A tryptophan sat in a loop at our binding site, flanked by an isoleucine and a leucine, just ahead of a helix rich in hydrophobic side chains. The target was a DNA-binding response regulator of the NarL/FixJ family from Seleniivibrio, possibly just one domain of it.

Here is the target's sequence: MIIAVSCDRNFCKTVAGIFGEENTVSVGLLSSLNNRHNVEETDVAILDLAYLTPTDIRDINCGVAILSPTPKYEEALRLLKMGAKAYGNRWMHPDNLTQMVDAVRQGQIWLPPDIINKLITTLPADSTPLNLTQELSEREEEVVKLVALGKSNQEIADSLNITVRTVKAHLTSIFAKTGLRDRLALALHFK

And here is the 94-residue minibinder we started from: DDLRDSELTLRQLRKLLKDFRDFRRDGSGGEKFKKALSEVGFSDFDMTRKDAKDFMRDRFDKNVSPFLSDEERDILEILADVMVNYFFQYFPNQ

Computed backbone of the complex, before any changes:
Amino acid sequence: MIIAVSCDRNFCKTVAGIFGEENTVSVGLLSSLNNRHNVEETDVAILDLAYLTPTDIRDINCGVAILSPTPKYEEALRLLKMGAKAYGNRWMHPDNLTQMVDAVRQGQIWLPPDIINKLITTLPADSTPLNLTQELSEREEEVVKLVALGKSNQEIADSLNITVRTVKAHLTSIFAKTGLRDRLALALHFK
Amino acid sequence: DDLRDSELTLRQLRKLLKDFRDFRRDGSGGEKFKKALSEVGFSDFDMTRKDAKDFMRDRFDKNVSPFLSDEERDILEILADVMVNYFFQYFPNQ
């Protein structure tokens, strides 16, 4: 069963047109959904943010999809943390709405691509915690210590009795292993 | 069975997320994404979708989440579910 939560009759008719009137029920208020005792876990509630302010949706006994007239990343993150399984544009194409409902029925999170990309870019990409020591070879550790002391590649090469080309190869490997962006970042991290 | 799953690092996580983003951007590099998932320990394709989600959440909780803020942990949990969904969508078991 699809439960459309909106007081907009055109929106509710659109949902019923996509999924079939026999598969859809409409309620005007979020409180009407919370009071329904026949909601099954396989049902999907579609909340229209144009006309409601969401409360703690964790009390709803089915998957919750939320449609915003003006989708925003911070709104998406907040609603996902409240237990929403999907978030999208209120005006999305019927094919996308169907994909969203199918995903939520299977217990999956559905998000538009731009929101997923923003989630990825919000995680720390360039900061590295202190858990690097196990990944460096003994030679690489010697190189990184000398970089942290401000030594040049030639000075490192002389200290370790290797070529400058070999020092550069170690630095390339160190950058790949640590994820640090450049020599300055390496020096600051290991100082 | 890899008993050294505790080797997951933030660098491995970053690589997984980069390969996932590249896969989503242009559809190429699905083998890189699949390989990056296996490198974080997701190599058993016999799992159900639910078991795969539970595995990825537990893997991240034990190894990465202690080094993240509360918001970053929430984001990572969401992304773990999303990545598993993409895996099953684009690499279905027979």
């Amino acid at each position: 069963m699809i439960i459309a939560v909106s007081c907009d009759r055109n929106f509710c008719k659109t949902v019923a047109g996509i999924f079939g009137e026999e598969n859809t029920v409409s309620v005007g208020l979020l409180s009407s959904l919370n009071n329904r005792h026949n909601v099954e876990e396989t049902d999907v509630a579609i909340l229209d943010l144009a006309y409601l302010t969401p409360t703690d949706i964790r009390d709803i006994n089915c998957g919750v999809a939320i449609l915003s007239p003006t989708p925003k990343y911070e709104e998406a993150l907040r609603l996902l943390k409240m237990g929403a399984k999907a978030y999208g544009n209120r005006w999305m194409h019927p094919d996308n709405l169907t994909q969203m409902v199918d995903a939520v029925r299977q217990g999956q999170i559905w998000l538009p691509p731009d929101i997923i990309n923003k989630l990825i870019t919000t995680l720390p990409a360039d900061s590295t915690p202190l858990n690097l020591t196990q990944e460096l070879s003994e030679r690489e550790e010697e190189v990184v210590k000398l970089v942290a002391l401000g030594k040049s590649n030639q000075e490192i090469a002389d200290s370790l009795n290797i070529t400058v080309r070999t020092v550069k190869a170690h630095l390339t490997s160190i950058f790949a292993k640590t994820g640090l962006r450049d020599r300055l970042a390496l020096a600051l991290h290991f100082k | 069975d890899d008993l050294r799953d505790s080797e997951l690092t933030l660098r491995q996580l970053r690589k997984l997320l980069k390969d996932f983003r590249d896969f989503r951007r242009d559809g190429s590099g699905g083998e890189k994404f699949k390989k990056a998932l296996s490198e974080v320990g997701f190599s058993d394709f016999d799992m159900t979708r639910k078991d795969a989600k539970d595995f990825m959440r537990d893997r991240f909780d034990k190894n990465v989440s202690p080094f993240l803020s509360d918001e970053e942990r929430d984001i990572l949990e969401i992304l773990a579910d999303v990545m598993v969904n993409y895996f099953f969508q684009y690499f279905p078991n027979q």

The structures and effects I describe all came from a structural model, so they are plausible predictions that no experiment has verified.

The binder met the target mainly through its first and fourth helices. Each trial was compared with the working design, the best one up to that point. Throughout, the mutated residues belong to the binder, and the partners they touch belong to the target.

We began with Phe67→Thr + Glu72→Leu + Tyr86→Lys. Phe67 had no lasting contact, Glu72 lay against Leu123 and Pro124, and Tyr86 grazed Ile116. The variant ranked worse. Leu72 kept only Leu123, neither Thr67 nor Lys86 held the target, and as the binder moved, its Arg24 lost Ile116 and Asn117. Those losses may have outweighed new contacts along the first helix.

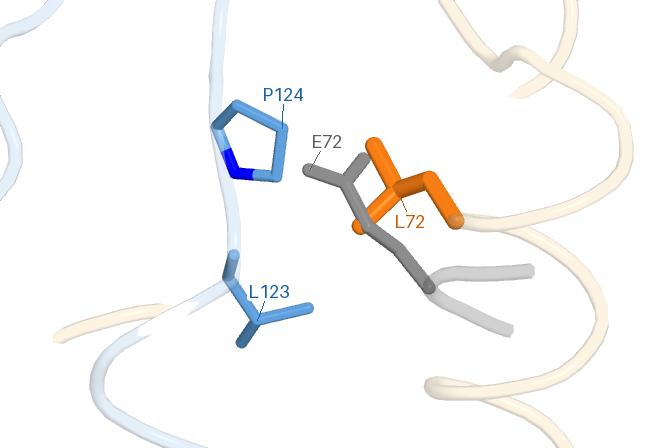
Glu72→Leu beside the target's Leu123 and Pro124, with the old side chain gray, the new one orange and target residues blue. Throughout, dashed lines are the polar contacts of just the one model drawn; only those that persist from model to model count as bonds in the text.

Next came Leu3→Arg, in a loop near the binder's N-terminus that had no regular partner on the target. This was predicted to be neutral. The binder moved, but the arginine found no partner either, which probably explains the indifference.

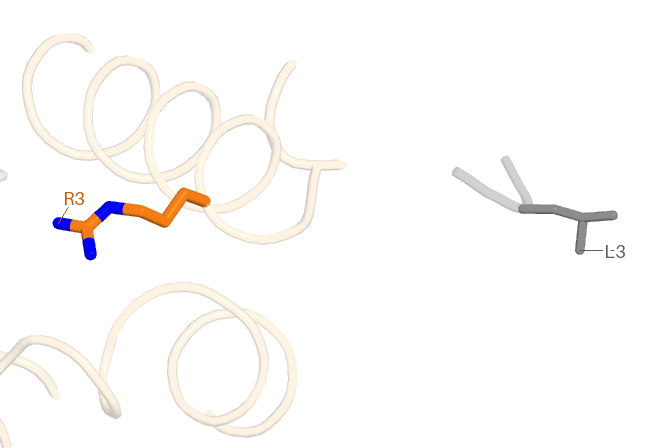
Leu3→Arg, with the old binder overlaid on the new pose and no target residue near enough to show.

Then we tried Arg24→Gln + Lys53→Phe + Glu72→Met. Arg24, on the first helix, touched Ile116 and hydrogen-bonded to Asn117 and the Pro113 backbone. Lys53 bonded to the Gly107 backbone, and Glu72 rested on Leu123 and Pro124. Computed binding went down. Gln24 met Pro113, Phe53 met Gln108 and Met72 met Thr122 and Leu123, but the hydrogen bonds were gone. The binder's Ile75 also slipped off Thr122 and Leu123, so the cost could have had several sources.

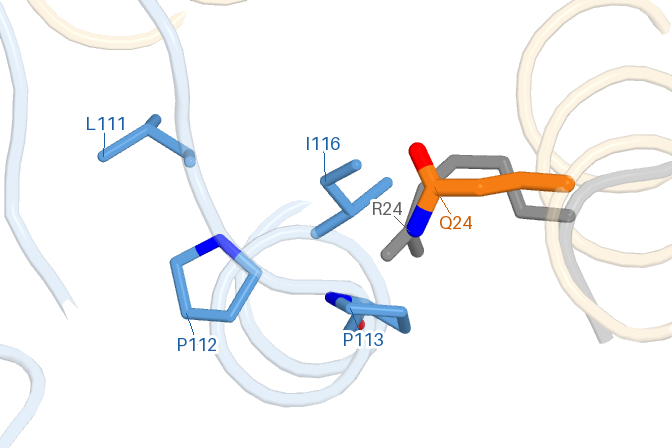
Arg24→Gln in an overlay of old and new binders, near the target's Leu111, Pro112, Pro113 and Ile116.

Phe20→Tyr added a hydroxyl to a first-helix ring that leaned on Ile120. It scored about level with the working design. Tyrosine still reached Ile120, so the ring apparently did the same job, although the binder's Leu17 drifted off Leu123.

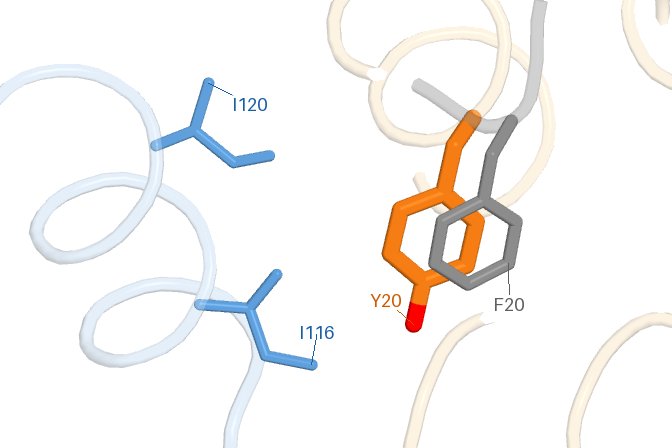
Phe20→Tyr next to the target's Ile116 and Ile120.

Ile75→Arg changed a fourth-helix residue nestled among Leu77, Leu119, Thr122 and Leu123. Computed binding fell sharply, and the model could no longer place the binder reliably. The likely trouble was a long, charged side chain in a largely hydrophobic hollow, where it would shed water and get little in return.

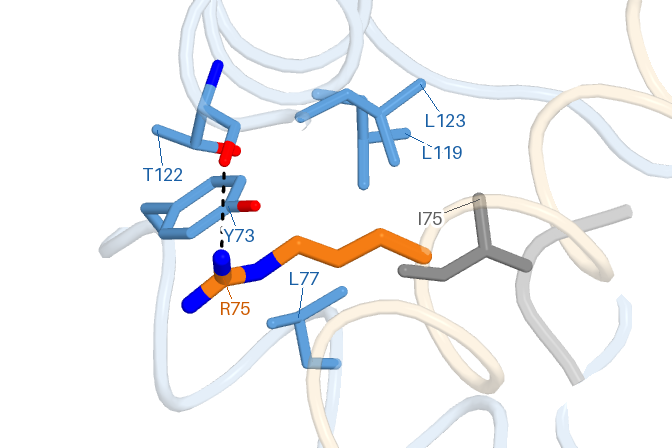
Ile75→Arg among the target's Tyr73, Leu77, Leu119, Thr122 and Leu123.

One turn earlier on that helix, Glu71→Leu replaced an acid that lay against Leu77. This was predicted to be strongly deleterious, and it left no trustworthy complex. Leucine beside leucine sounds reasonable, and the old contact does not explain the result. Perhaps the negative charge mattered, with the target's Lys81 nearby.

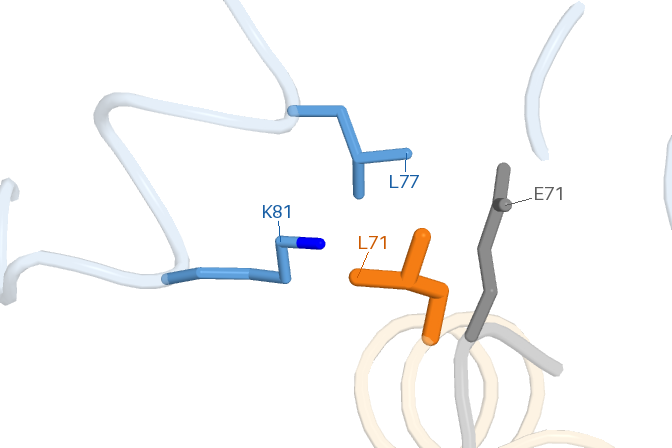
Glu71→Leu, overlaid on the earlier pose, with the target's Leu77 and Lys81.

Leu10→Arg + Arg21→Lys + Leu79→Phe came next. Leu10 had no consistent partner, Arg21 touched Ile120, and Leu79, on the fourth helix, sat against Leu119, Ile120 and Leu123. The combination ranked far worse, with no dependable binding arrangement. A rigid ring may have fitted poorly where leucine had been, but the three effects could not be separated.

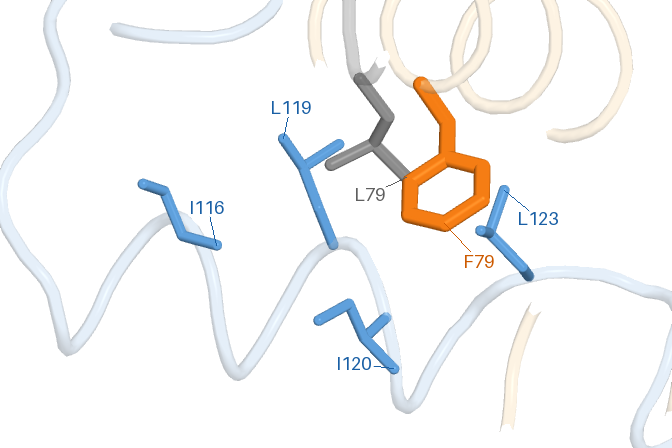
Leu79→Phe facing the target's Ile116, Leu119, Ile120 and Leu123.

With Asp74→Ser, we removed a fourth-helix charge that rested against Lys81. Computed binding was essentially unchanged. Serine still touched that lysine after the binder resettled, which suggests that the contact did not need an acid at this position.

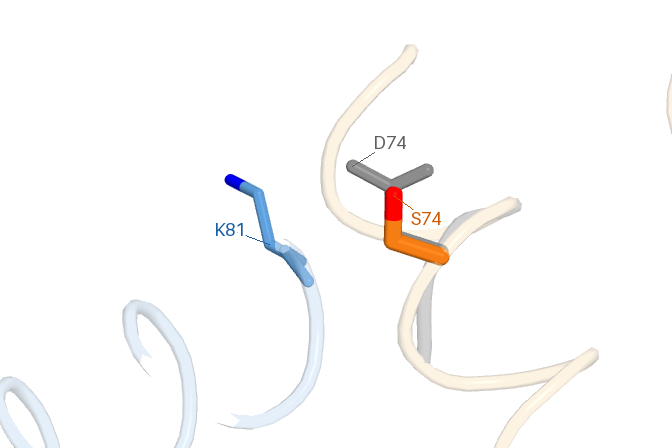
Asp74→Ser beside the target's Lys81, with the old binder superimposed on the new pose.

Then came Glu72→Ser + Leu79→Ile + Tyr86→Gln, all on the fourth helix. Glu72 had been touching Leu123 and Pro124, Leu79 the patch of Leu119, Ile120 and Leu123, and Tyr86 just the edge of Ile116. The variant scored far below the working design, and its position on the target became uncertain. Isoleucine branches closer to the backbone than leucine and may have fitted badly, though the other two mutations could equally have been responsible.

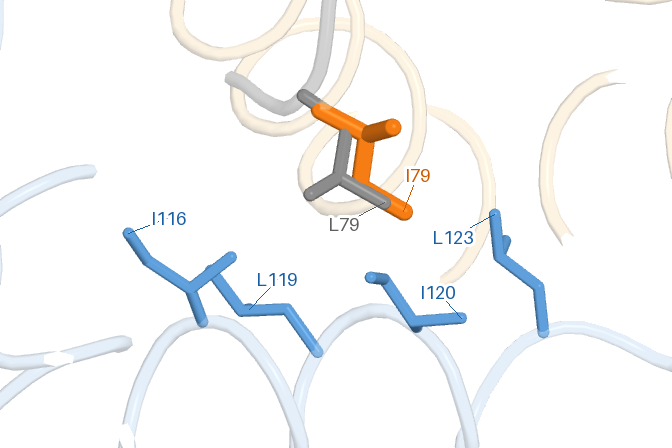
Leu79→Ile, placed on the earlier pose, against the target's Ile116, Leu119, Ile120 and Leu123.

Asp19→Tyr altered a first-helix position that did not engage the target. It was expected neither to help nor to hurt. The tyrosine also stayed clear, presumably leaving its ring with nothing to contribute.

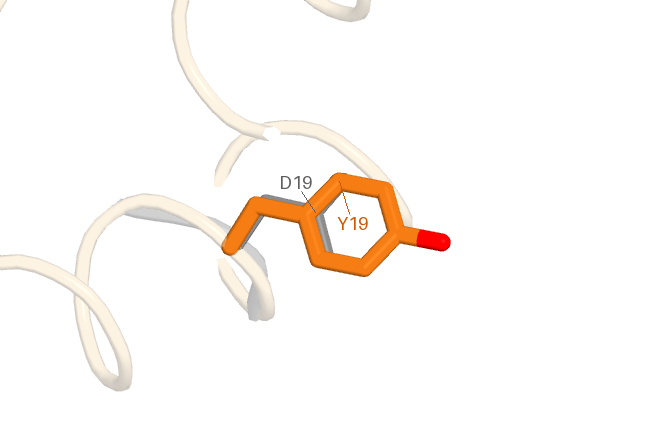
Asp19→Tyr in an overlay of old and new binders, too far from the target for any of its residues to appear.

Leu10→Val shortened another first-helix residue without a stable partner. This one ranked worse. Valine only brushed Thr128, while the binder shifted and its Arg24 lost the hydrogen bond to Asn117. Local contacts explain little here, though valine's poorer fit to helices may have acted indirectly.

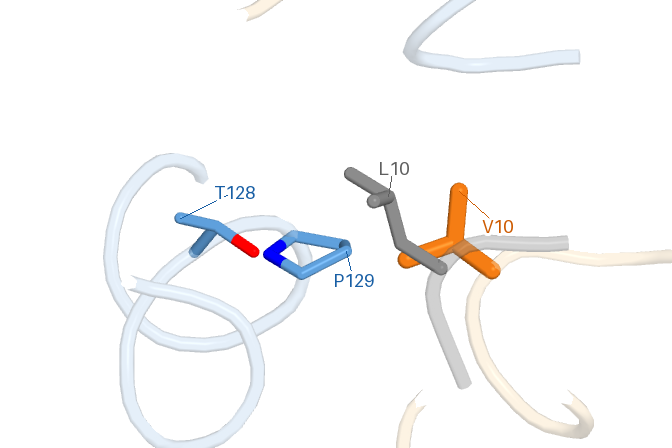
Leu10→Val near the target's Thr128 and Pro129, with the old binder overlaid on the new pose.

In Arg14→Met + Arg21→Thr + Leu79→Gln, the old residues touched Ala125, Ile120 and the Leu119, Ile120 and Leu123 patch, respectively. The set was expected to hurt badly, and no convincing complex emerged. A polar amide on that greasy patch was one plausible cause, but two arginines had disappeared along with the leucine.

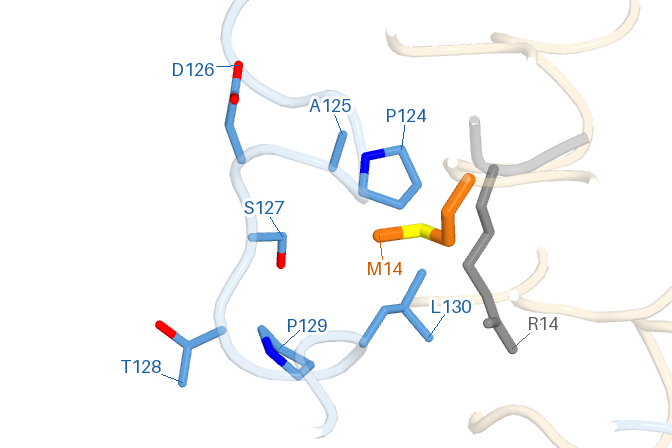
Arg14→Met alongside the target's stretch from Pro124 to Leu130.

Arg24→Val, on its own, replaced the arginine that touched Ile116 and hydrogen-bonded to Asn117 and the Pro113 backbone. Computed binding went up, and this became the working design. Valine sat against Pro113 and Ile116. As the binder resettled, its Phe20 gained Ile116, Arg21 gained Asn117 and Arg49 gained Gln106, while Leu17 and Leu79 let go of Leu123. A compact nonpolar group probably suited this surface well enough to outweigh the lost hydrogen bonds. The earlier glutamine, tried with other mutations, had lost those bonds without reaching Ile116.

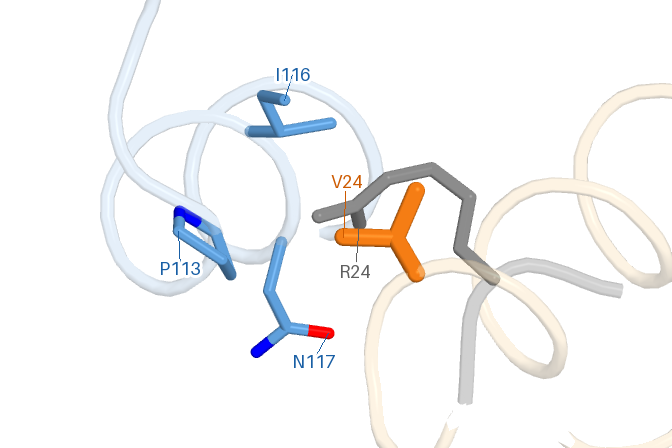
Arg24→Val by the target's Pro113, Ile116 and Asn117.

On that background we tried Leu3→Arg + Lys53→Gln + Leu68→Tyr. Leu3 was still away from the target, Lys53 on the third helix now sat near the like-charged Lys85, and Leu68, in a loop, made a backbone hydrogen bond to Asn131. The variant scored above the working design and took its place, with all three mutations carried forward.

Gln53 bonded to the Gly107 backbone, Tyr68 lay against Leu123 and Ser127, and Arg3 remained free. Elsewhere, the binder's Phe67 reached Phe190, and its Glu71 traded Leu77 for a salt bridge with Lys81. Relief of charge repulsion and the new aromatic contacts were both plausible contributors. Leu3→Arg had been neutral alone, but neither of the others was tested separately.

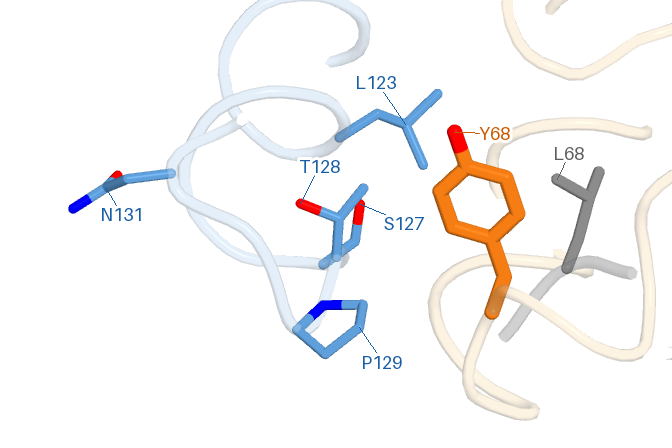
Leu68→Tyr with the target's Leu123, Ser127, Thr128, Pro129 and Asn131.

Gln53→Asp + Leu79→Tyr + Val82→Met followed. Gln53 held the Gly107 backbone, Leu79 touched Leu119 and Ile120, and Val82 fitted against Ile109, Leu111 and Ile116. Computed binding dropped steeply, and the model offered no reliable placement. Larger side chains may have crowded the hydrophobic center, and aspartate could not donate a hydrogen bond as glutamine could.

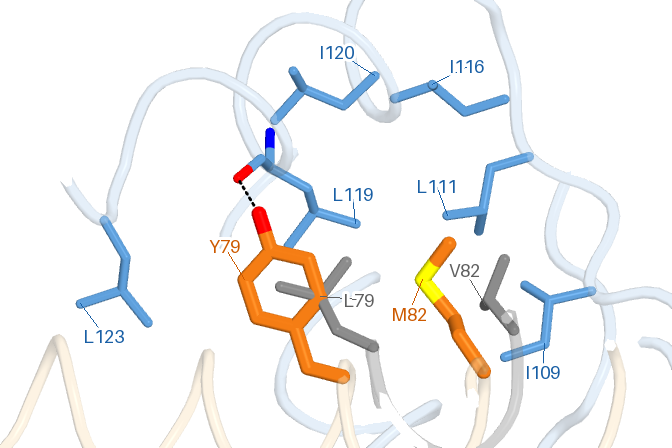
Leu79→Tyr and Val82→Met opposite the target's Ile109, Leu111, Ile116, Leu119, Ile120 and Leu123.

We also tried Arg49→Lys + Ile78→Ala + Asp81→Asn. Arg49 lay along Gln106 and Gln108, Ile78 covered Leu80 and Ile109, and Asp81 touched Ile109. The variant ranked far worse. Lys49 gained a hydrogen bond to Gln106, and Asn81 gained one to the Ile109 backbone. But Ala78 scarcely reached its partners, and the binder's Phe67 came away from Phe190. The new bonds apparently could not make up for lost hydrophobic contact, though no mutation was isolated.

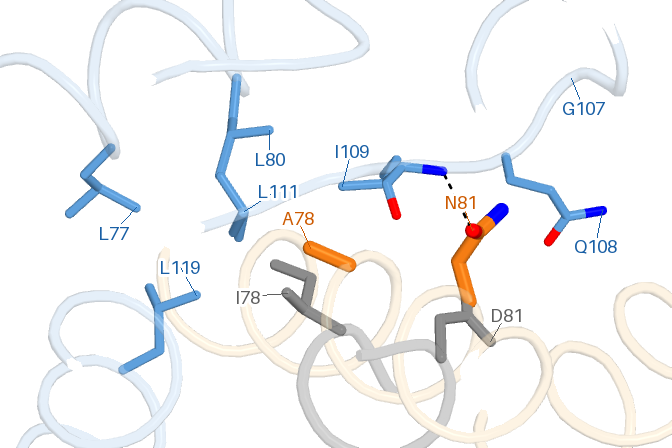
Ile78→Ala and Asp81→Asn near the target's Leu77, Leu80, Gln108 and Ile109.

The best design overall therefore carried Leu3→Arg + Arg24→Val + Lys53→Gln + Leu68→Tyr. It ranked far better than our starting point, and its predicted interface was well defined.

Here is its sequence: DDRRDSELTLRQLRKLLKDFRDFVRDGSGGEKFKKALSEVGFSDFDMTRKDAQDFMRDRFDKNVSPFYSDEERDILEILADVMVNYFFQYFPNQ

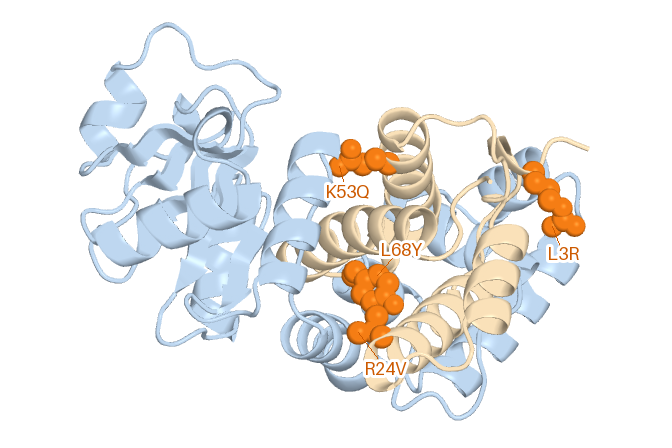
The whole final complex, with the target pale blue, the binder pale orange and the mutated side chains as orange spheres.

So what did this target want? The predictions favored a hydrophobic center, with the binder's Ile75, Ile78, Leu79 and Val82 covering the target's Leu80, Ile109, Leu111, Ile116, Leu119, Ile120 and Leu123. The evidence was most direct at position 75. Every replacement of Leu79 also fared very badly, but always alongside other mutations. On the first helix, the predictions favored a small nonpolar residue at 24, against the target's Pro113 and Ile116, and accepted either phenylalanine or tyrosine at 20.

Around the rim, they favored keeping glutamate at 71 near the target's Lys81, and leucine over valine at 10. Less certainly, they favored a neutral hydrogen-bond donor at 53 and tyrosine at 68. Positions 3, 19 and 74 tolerated the changes we tried. The things to avoid were a charge in the hydrophobic center, the loss of the acid at 71 and, more tentatively, any enlarging, shrinking or reshaping of the central side chains, even with new hydrogen bonds on offer.